# Fitting a helical minibinder to a lectin-like receptor

How can a binder cover greasy side chains while accommodating the charges right beside them? This site on killer cell lectin-like receptor subfamily F member 1, from Percomorphaceae, mixes leucine, valine and phenylalanine with aspartate, arginine and threonine, mostly on strands and loops. Burying the nonpolar groups is generally favorable, but any polar group stripped of its water needs a new partner.

The target sequence, which may be one domain of the protein: MDKVILIKEKKTWDEALDYCREKHRDLVSITDRHQQRWVEKRAKMADTEFVWLGMRYTCTLDLWFWVSDRLVCYDNWAQDEKIEGCDRATAMKRDGKWYERREGESLNCICAL

The starting binder, 86 residues long: SNERFAGRVIRETVYWIDAGDEEGLVEILRDGAEFIRANPDSPRAQKVLNAWSDFVPDIDILAVETEEEARRLARALLEVHREKRR

Here is the predicted structure of the unmutated complex.
């Protein structure tokens, strides 16, 4: 799997996606435990408690999908309540668990190289 | 690969729904239905089938072979989308 890079500027999820696609490859996708460990190492260095990942929720299909066209199989969701609404994306907390966060929240993000 | 194709089908379905583009949706639904029929034992094809079936339970996606059938599904998905954005 490709290397990943932490972006220490705060961005909304949409801004993070645009940035990663313009400057690198894409907002990061995590498809196995090996990739999860690499992303965790970067997340621990973040300036924000959470970092954006390349997974978005779609209300129409009520599902989460990677914007990189990888199928969602591996996950590391925290055991917490889901948030309401359609404007949700996935962020990783410093402990490596995935949380639903509002797309408009400004966070560091991790791009795939 | 079949994994990347399945993921793309889901992403493009979302893309065309967000754009409100019935014709794009018809195309991707036909492609996805063909993929599912061609790969009946694939876990990847099953994930695509499950993603669609939960929101249009009255339409048998495996039976979507014609443009008219695909358009019916596309319109149902666009209606669900409009309802959830309210």
């Amino acid at each position: 799997m490709d290397k990943v890079i932490l972006i220490k500027e705060k961005k909304t999820w949409d801004e993070a996606l645009d940035y990663c696609r313009e400057k690198h490859r894409d907002l990061v996708s995590i498809t196995d435990r090996h990739q999860q460990r690499w992303v965790e190492k970067r997340a621990k260095m973040a300036d924000t408690e959470f970092v954006w990942l390349g997974m978005r929720y779609t209300c129409t299909l009520d599902l989460w999908f990677w914007v990189s066209d990888r199928l969602v199989c591996y996950d590391n969701w925290a055991q917490d309540e889901k948030i309401e609404g359609c404007d949700r994306a996935t962020a990783m907390k410093r402990d490596g668990k995935w949380y639903e966060r509002r797309e408009g929240e400004s966070l560091n993000c991790i791009c795939a190289l | 690969s079949n994994e990347r194709f399945a993921g793309r089908v889901i992403r493009e379905t979302v893309y065309w729904i967000d754009a409100g583009d019935e014709e794009g949706l018809v195309e991707i639904l036909r492609d996805g239905a063909e993929f599912i029929r061609a790969n009946p034992d694939s876990p990847r094809a099953q994930k695509v089938l499950n993603a669609w079936s939960d929101f249009v339970p009255d339409i048998d996606i495996l039976a979507v072979e014609t443009e008219e059938e695909a358009r019916r599904l596309a319109r149902a998905l666009l209606e669900v989308h409009r309802e959830k954005r309210r």

All structures and binding outcomes here are a computer model's predictions, not measurements. Each design edits the baseline, meaning the best binder so far, and is compared with it.

## V80A

What happens when V80, in the binder's helix 4, is trimmed to alanine?

The design is predicted to bind worse, so valine stays. V80 only grazes target T60, yet with alanine the model cannot place the binder reliably. That light contact hardly explains the result, though the valine may also help seat helix 4.

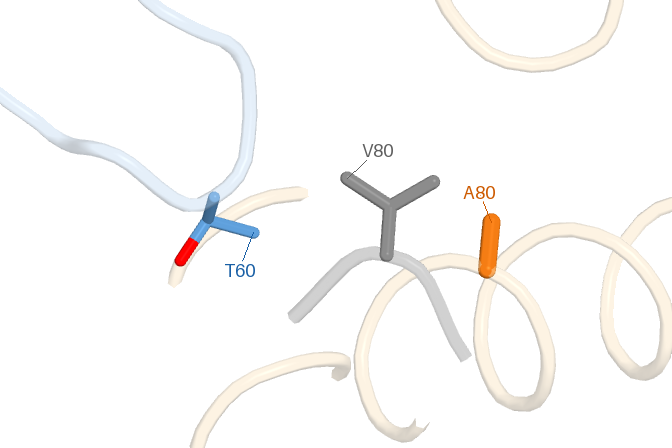
V80A beside target T60, with the old side chain in gray, the new one in orange and target residues in blue. The close-ups each come from a single predicted structure, whose polar contacts are dashed; only those that persist from model to model count as bonds in the text.

## F55A

How does the binder fare with alanine replacing F55 in helix 3?

It comes out far ahead in the prediction, and F55A enters the baseline. The phenylalanine lies against target T60 and L61, whereas alanine reaches only L61. Elsewhere, binder K47 stops packing against target L71, and binder K84 loses its hydrogen bond to the backbone of target C59.

Lost contacts alone cannot explain the gain. One inference is that the ring is too bulky to sit comfortably against this loop.

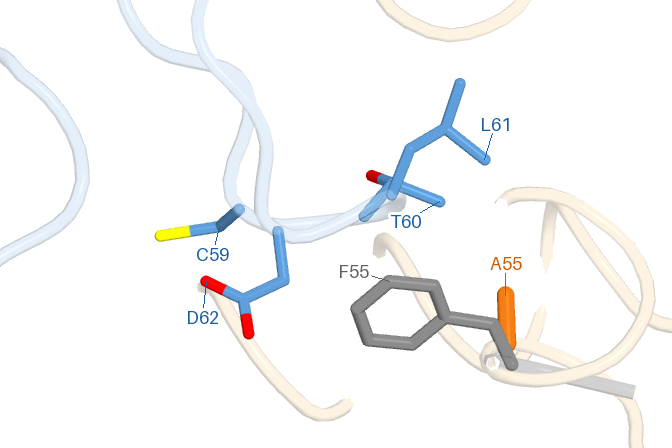
F55A with target C59, T60, L61 and D62.

## I10V and I17A

Both I10V and I17A shorten an isoleucine in helix 1. What is their joint effect?

Computed binding goes down, and neither edit is kept. Valine at position 10 still meets target L63 and F65, but alanine at 17 gives up the contact with target T60, as does binder V80. Binder K84 regains its hydrogen bond to the backbone of target C59. Uncovering T60 is a plausible cost, although the edits cannot be judged separately.

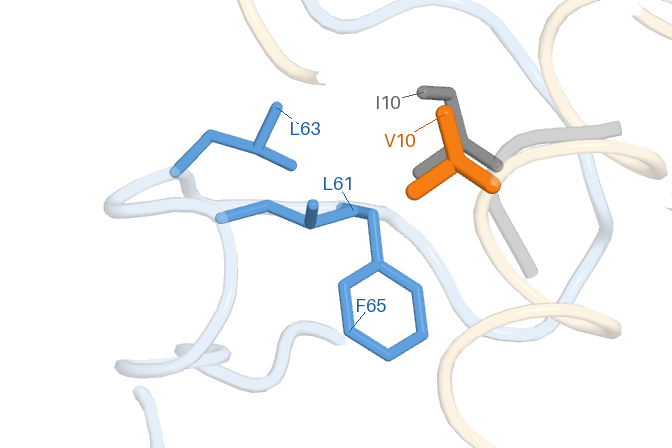
I10V near target L61, L63 and F65.

## R44V

Does it matter if the long, charged R44 in helix 3 becomes valine?

The prediction is about level, so the baseline stands. Both side chains rest against target L71. A leucine offers nothing to a positive charge, which suggests that valine can substitute for the hydrocarbon part of arginine.

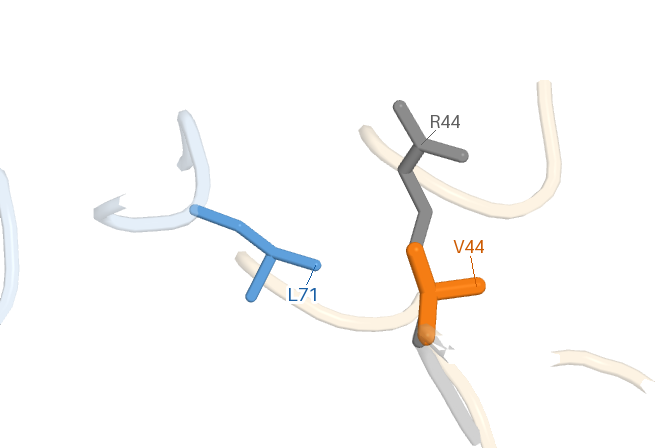
R44V next to target L71.

## R11E and H81F

What follows from combining R11E in helix 1 with H81F in helix 4?

The design falls far behind in the prediction and is set aside. In the baseline, binder R11 lies across target F65, V67 and D69 and forms a salt bridge with D69. Binder H81 both packs against target T60 and hydrogen-bonds to it.

The variant has no trustworthy modelled placement, so its contacts are unknown. Glutamate would probably repel D69, and phenylalanine cannot supply histidine's hydrogen bond. Either edit, or both, could be responsible.

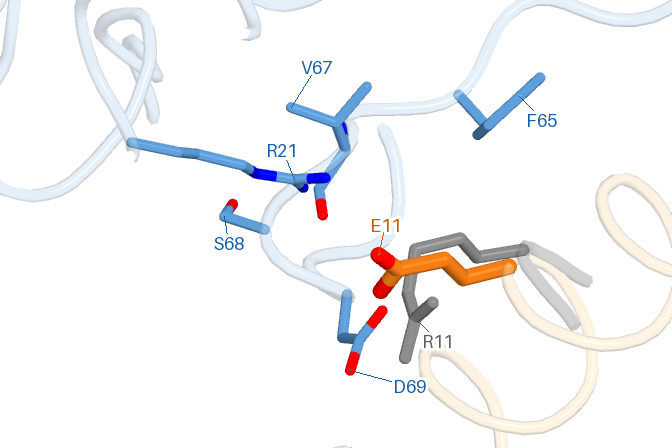
R11E, with the variant laid onto the earlier design's pose, among target R21, F65, V67, S68 and D69.

## Y15E and D54R

Y15E adds an acid to helix 1, and D54R reverses a charge in helix 3. Which way does the prediction move?

Computed binding goes up, and both edits join the baseline. Position 15 has no lasting target contact as tyrosine or glutamate. Binder D54 has none either, but arginine reaches out to hydrogen-bond with the backbone of target L61 and D62. These bonds are the visible change, yet a paired edit cannot show that they cause the gain.

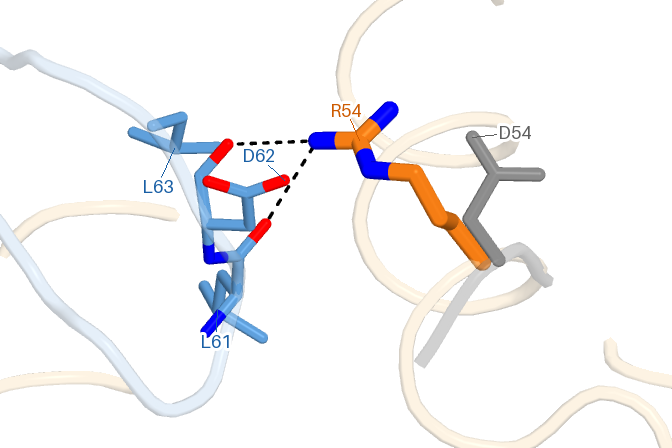
D54R alongside target L61, D62 and L63.

## H81E

What does glutamate do in place of H81 in helix 4?

This design is expected to be a weaker binder, and histidine is retained. Glutamate still hydrogen-bonds to target T60 but loses the packing that the ring provides. Threonine carries both a hydroxyl and a methyl group, and histidine appears to suit that mixed character better than a charged carboxylate does.

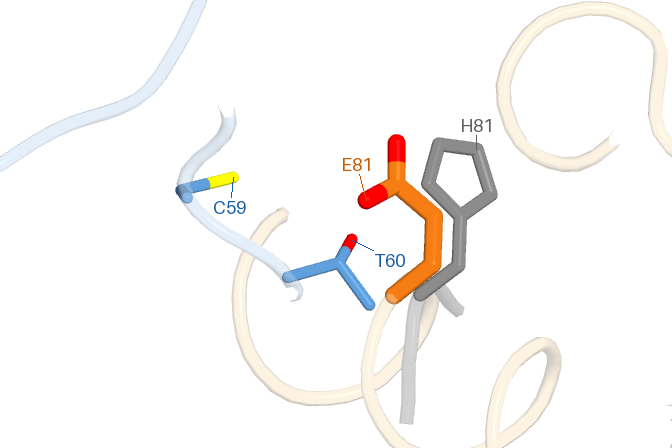
H81E with target C59 and T60.

## R44G

Suppose R44 in helix 3 loses its side chain altogether. How does glycine compare?

The calculation favors it, and R44G is carried forward. Where arginine packs against target L71, glycine only brushes it, and binder E3 now rests on that leucine. Binder A55 meanwhile loses contact with target L61. Glycine usually costs a helix some stability, so the gain may reflect a small repositioning that brings the start of helix 1 closer to L71.

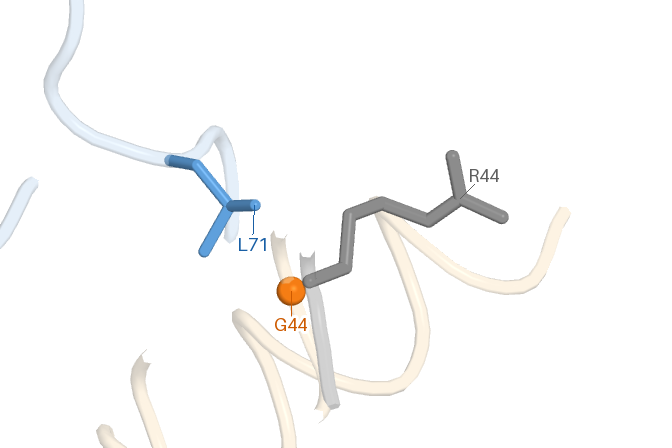
R44G beside target L71.

## R54D

What if position 54 in helix 3 returns to aspartate while E15 remains?

Computed binding is essentially unchanged, and the baseline keeps R54. Aspartate forfeits the hydrogen bonds to the backbone of target L61 and D62 and finds no steady replacement. Those bonds therefore seem to add little in this baseline. The earlier paired gain may owe something to Y15E, which is not tested alone.

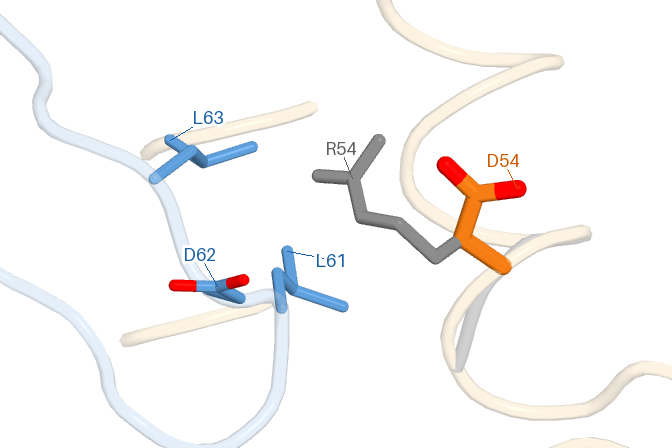
R54D near target L61, D62 and L63.

## R54N

How does a neutral amide, asparagine, compare with binder R54?

The two finish about even in the prediction, so nothing is carried forward. Asparagine can donate hydrogen bonds, but it is shorter and does not reproduce arginine's bonds to the backbone of target L61 and D62, or hold any other target contact. Charge at this position appears to matter little.

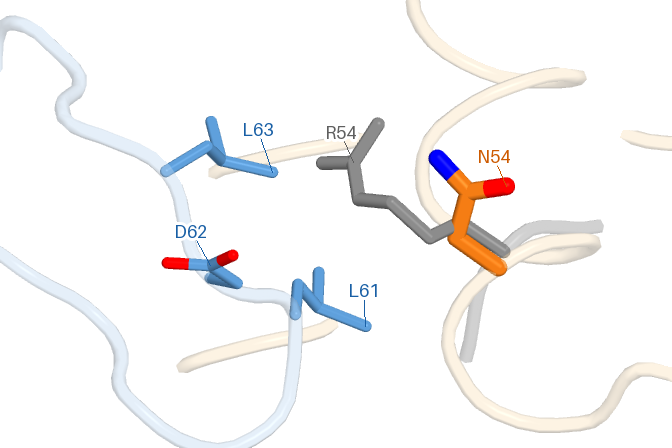
R54N with target L61, D62 and L63.

## R4D and K84I

What comes of replacing two basic residues, with R4D in helix 1 and K84I in helix 4?

The pair is disfavored by the calculation and dropped. Binder R4 sits near the like charge of target R70, so an acid looks attractive, but aspartate merely skims target D69 and R70. Isoleucine at 84 packs against target C59, as lysine does.

Binder K47 gains a contact with target L71 while binder A6 loses its own, and binder R54 gains a salt bridge to target D62. These mixed changes neither explain the decline nor single out an edit.

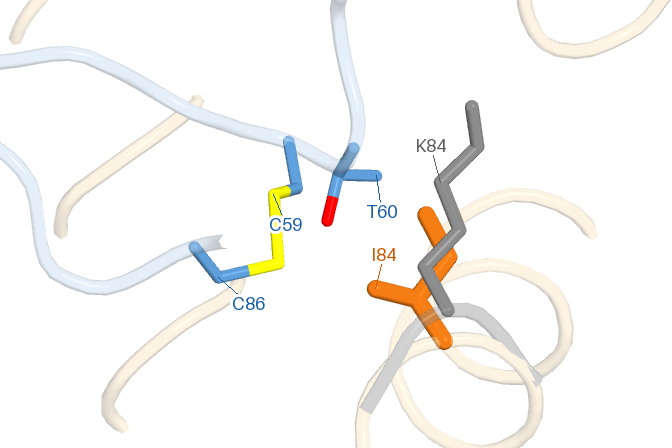
K84I among target C59, T60 and C86.

## G7F and A51W

G7F in helix 1 and A51W in helix 3 turn small residues into aromatic ones. How does the design fare?

It is predicted to bind far worse, and the baseline holds. Binder G7 only brushes target D69 and L71, whereas phenylalanine presses on D69, R70 and L71. Binder A51 lightly meets target L61 and L63, and tryptophan packs against L63.

However, binder E3 and A6 come away from target L71, and binder R8 from target D69. The added bulk probably props helix 1 off the loop, though each ring's share is unknown.

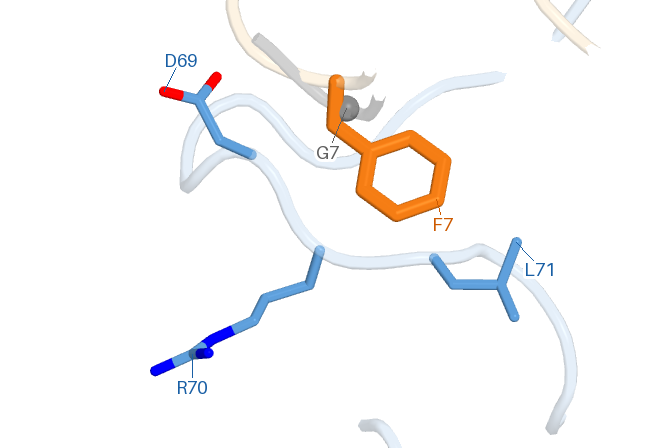
G7F against target D69, R70 and L71.

## G7V and G44W

What about valine for G7 in helix 1, together with tryptophan for G44 in helix 3?

Computed binding drops sharply, so both glycines stay. Valine contacts target D69, R70 and L71, and tryptophan also leans on L71, which the glycines scarcely reach. Binder A6 loses target L71, binder R8 loses target D69, and binder R4 is no longer close to target R70. Crowding around L71 is a reasonable inference, but it cannot be pinned on either edit.

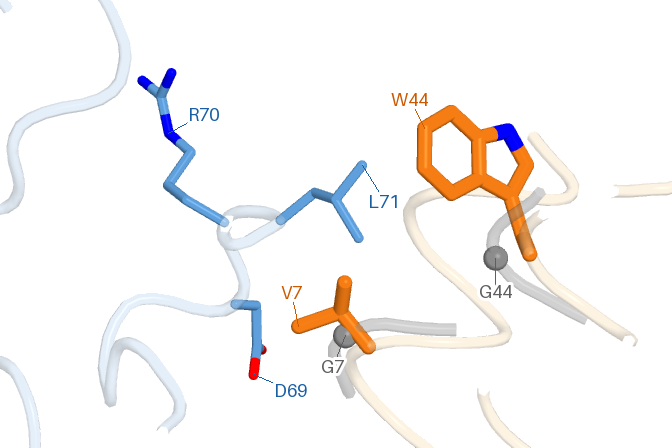
G7V and G44W with target D69, R70 and L71.

## R54S

Does a small hydroxyl side chain, serine, change anything in place of R54 in helix 3?

The calculation shows no real preference, and arginine remains. Serine makes no persistent target contact, so the backbone bonds to target L61 and D62 disappear, while binder A55 regains its packing against L61. As with aspartate and asparagine, the bonds appear dispensable.

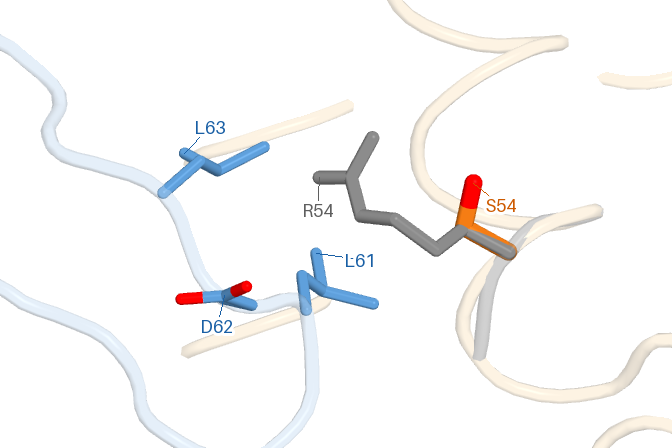
R54S beside target L61, D62 and L63.

## G7A and W52Y

Where does a design land with G7A in helix 1 and W52Y in helix 3?

It is predicted to bind about as well as the baseline and is not adopted. Alanine makes fuller contact than glycine, meeting target D69, R70 and L71, although binder A6 loses L71. Tyrosine only grazes target L61, on which tryptophan rests. A methyl group seems tolerable at position 7, unless the two edits have opposing effects that cancel.

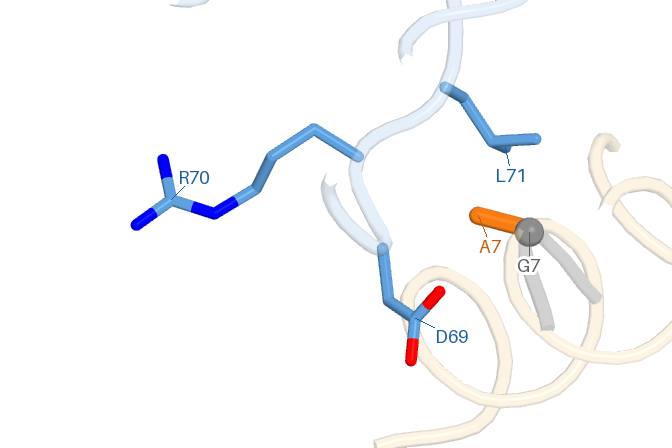
G7A near target D69, R70 and L71.

## K47I

What results when K47 in helix 3 becomes a nonpolar isoleucine?

Computed binding holds roughly steady, and lysine is kept. The hydrogen bond from lysine to the backbone of target V72 gives way to packing against target L71. Binder I10 also picks up target L63, while binder A6 loses L71. The gains and losses plausibly offset each other.

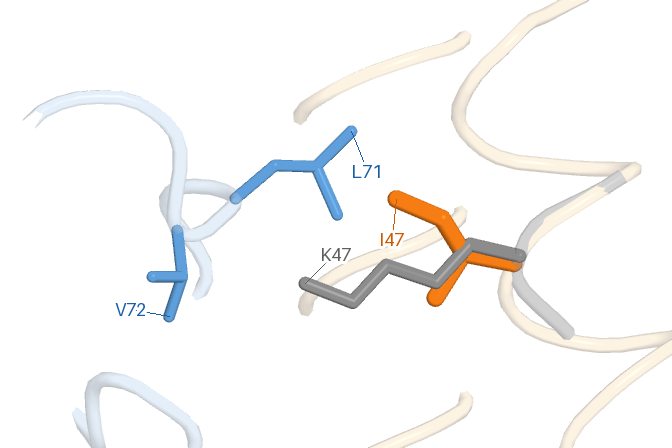
K47I with target L71 and V72.

## The resulting binder

The best design carries Y15E, R44G, D54R and F55A. It is predicted to bind far better than the starting binder, and its interface is modelled with confidence.

Its sequence: SNERFAGRVIRETVEWIDAGDEEGLVEILRDGAEFIRANPDSPGAQKVLNAWSRAVPDIDILAVETEEEARRLARALLEVHREKRR

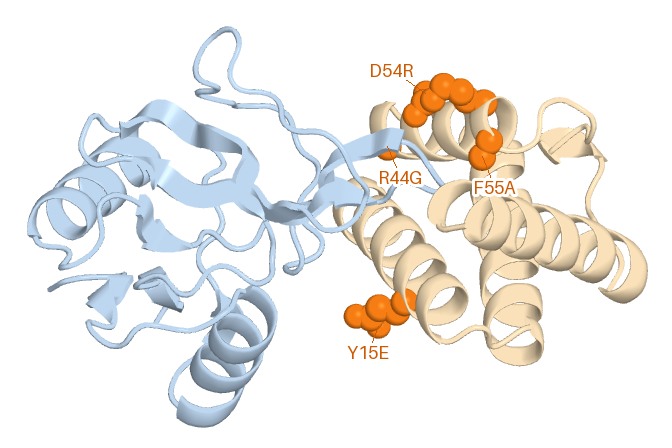
The whole final complex, with the target in pale blue, the binder in pale orange and the side chains that differ from the start as orange spheres.

## What this target wants from a binder

In the model, helix 1 carries much of the interface. Binder I10, V14 and I17 supply nonpolar cover for target F65, T58 and T60, while binder R11 and D18 form salt bridges with target D69 and R56, respectively. The predictions favor keeping the isoleucines and R11, though that evidence comes from paired edits.

On helix 4, they favor valine over alanine at 80, and histidine at 81, which both packs against target T60 and hydrogen-bonds to it. Binder K84 rests on target C59, and binder R85 pairs with target D87.

Elsewhere the predictions favor small residues: alanine at 55 near target L61, and glycine at 44 and glycine or perhaps alanine at 7 near target L71. Position 54 accepts varied polar side chains, and 47 accepts lysine or isoleucine.

The calculation disfavors designs that crowd the loop around target L71, thin the helix 1 and helix 4 packing on target T60, or put phenylalanine at binder position 55. An added contact is best judged together with what it costs its neighbors.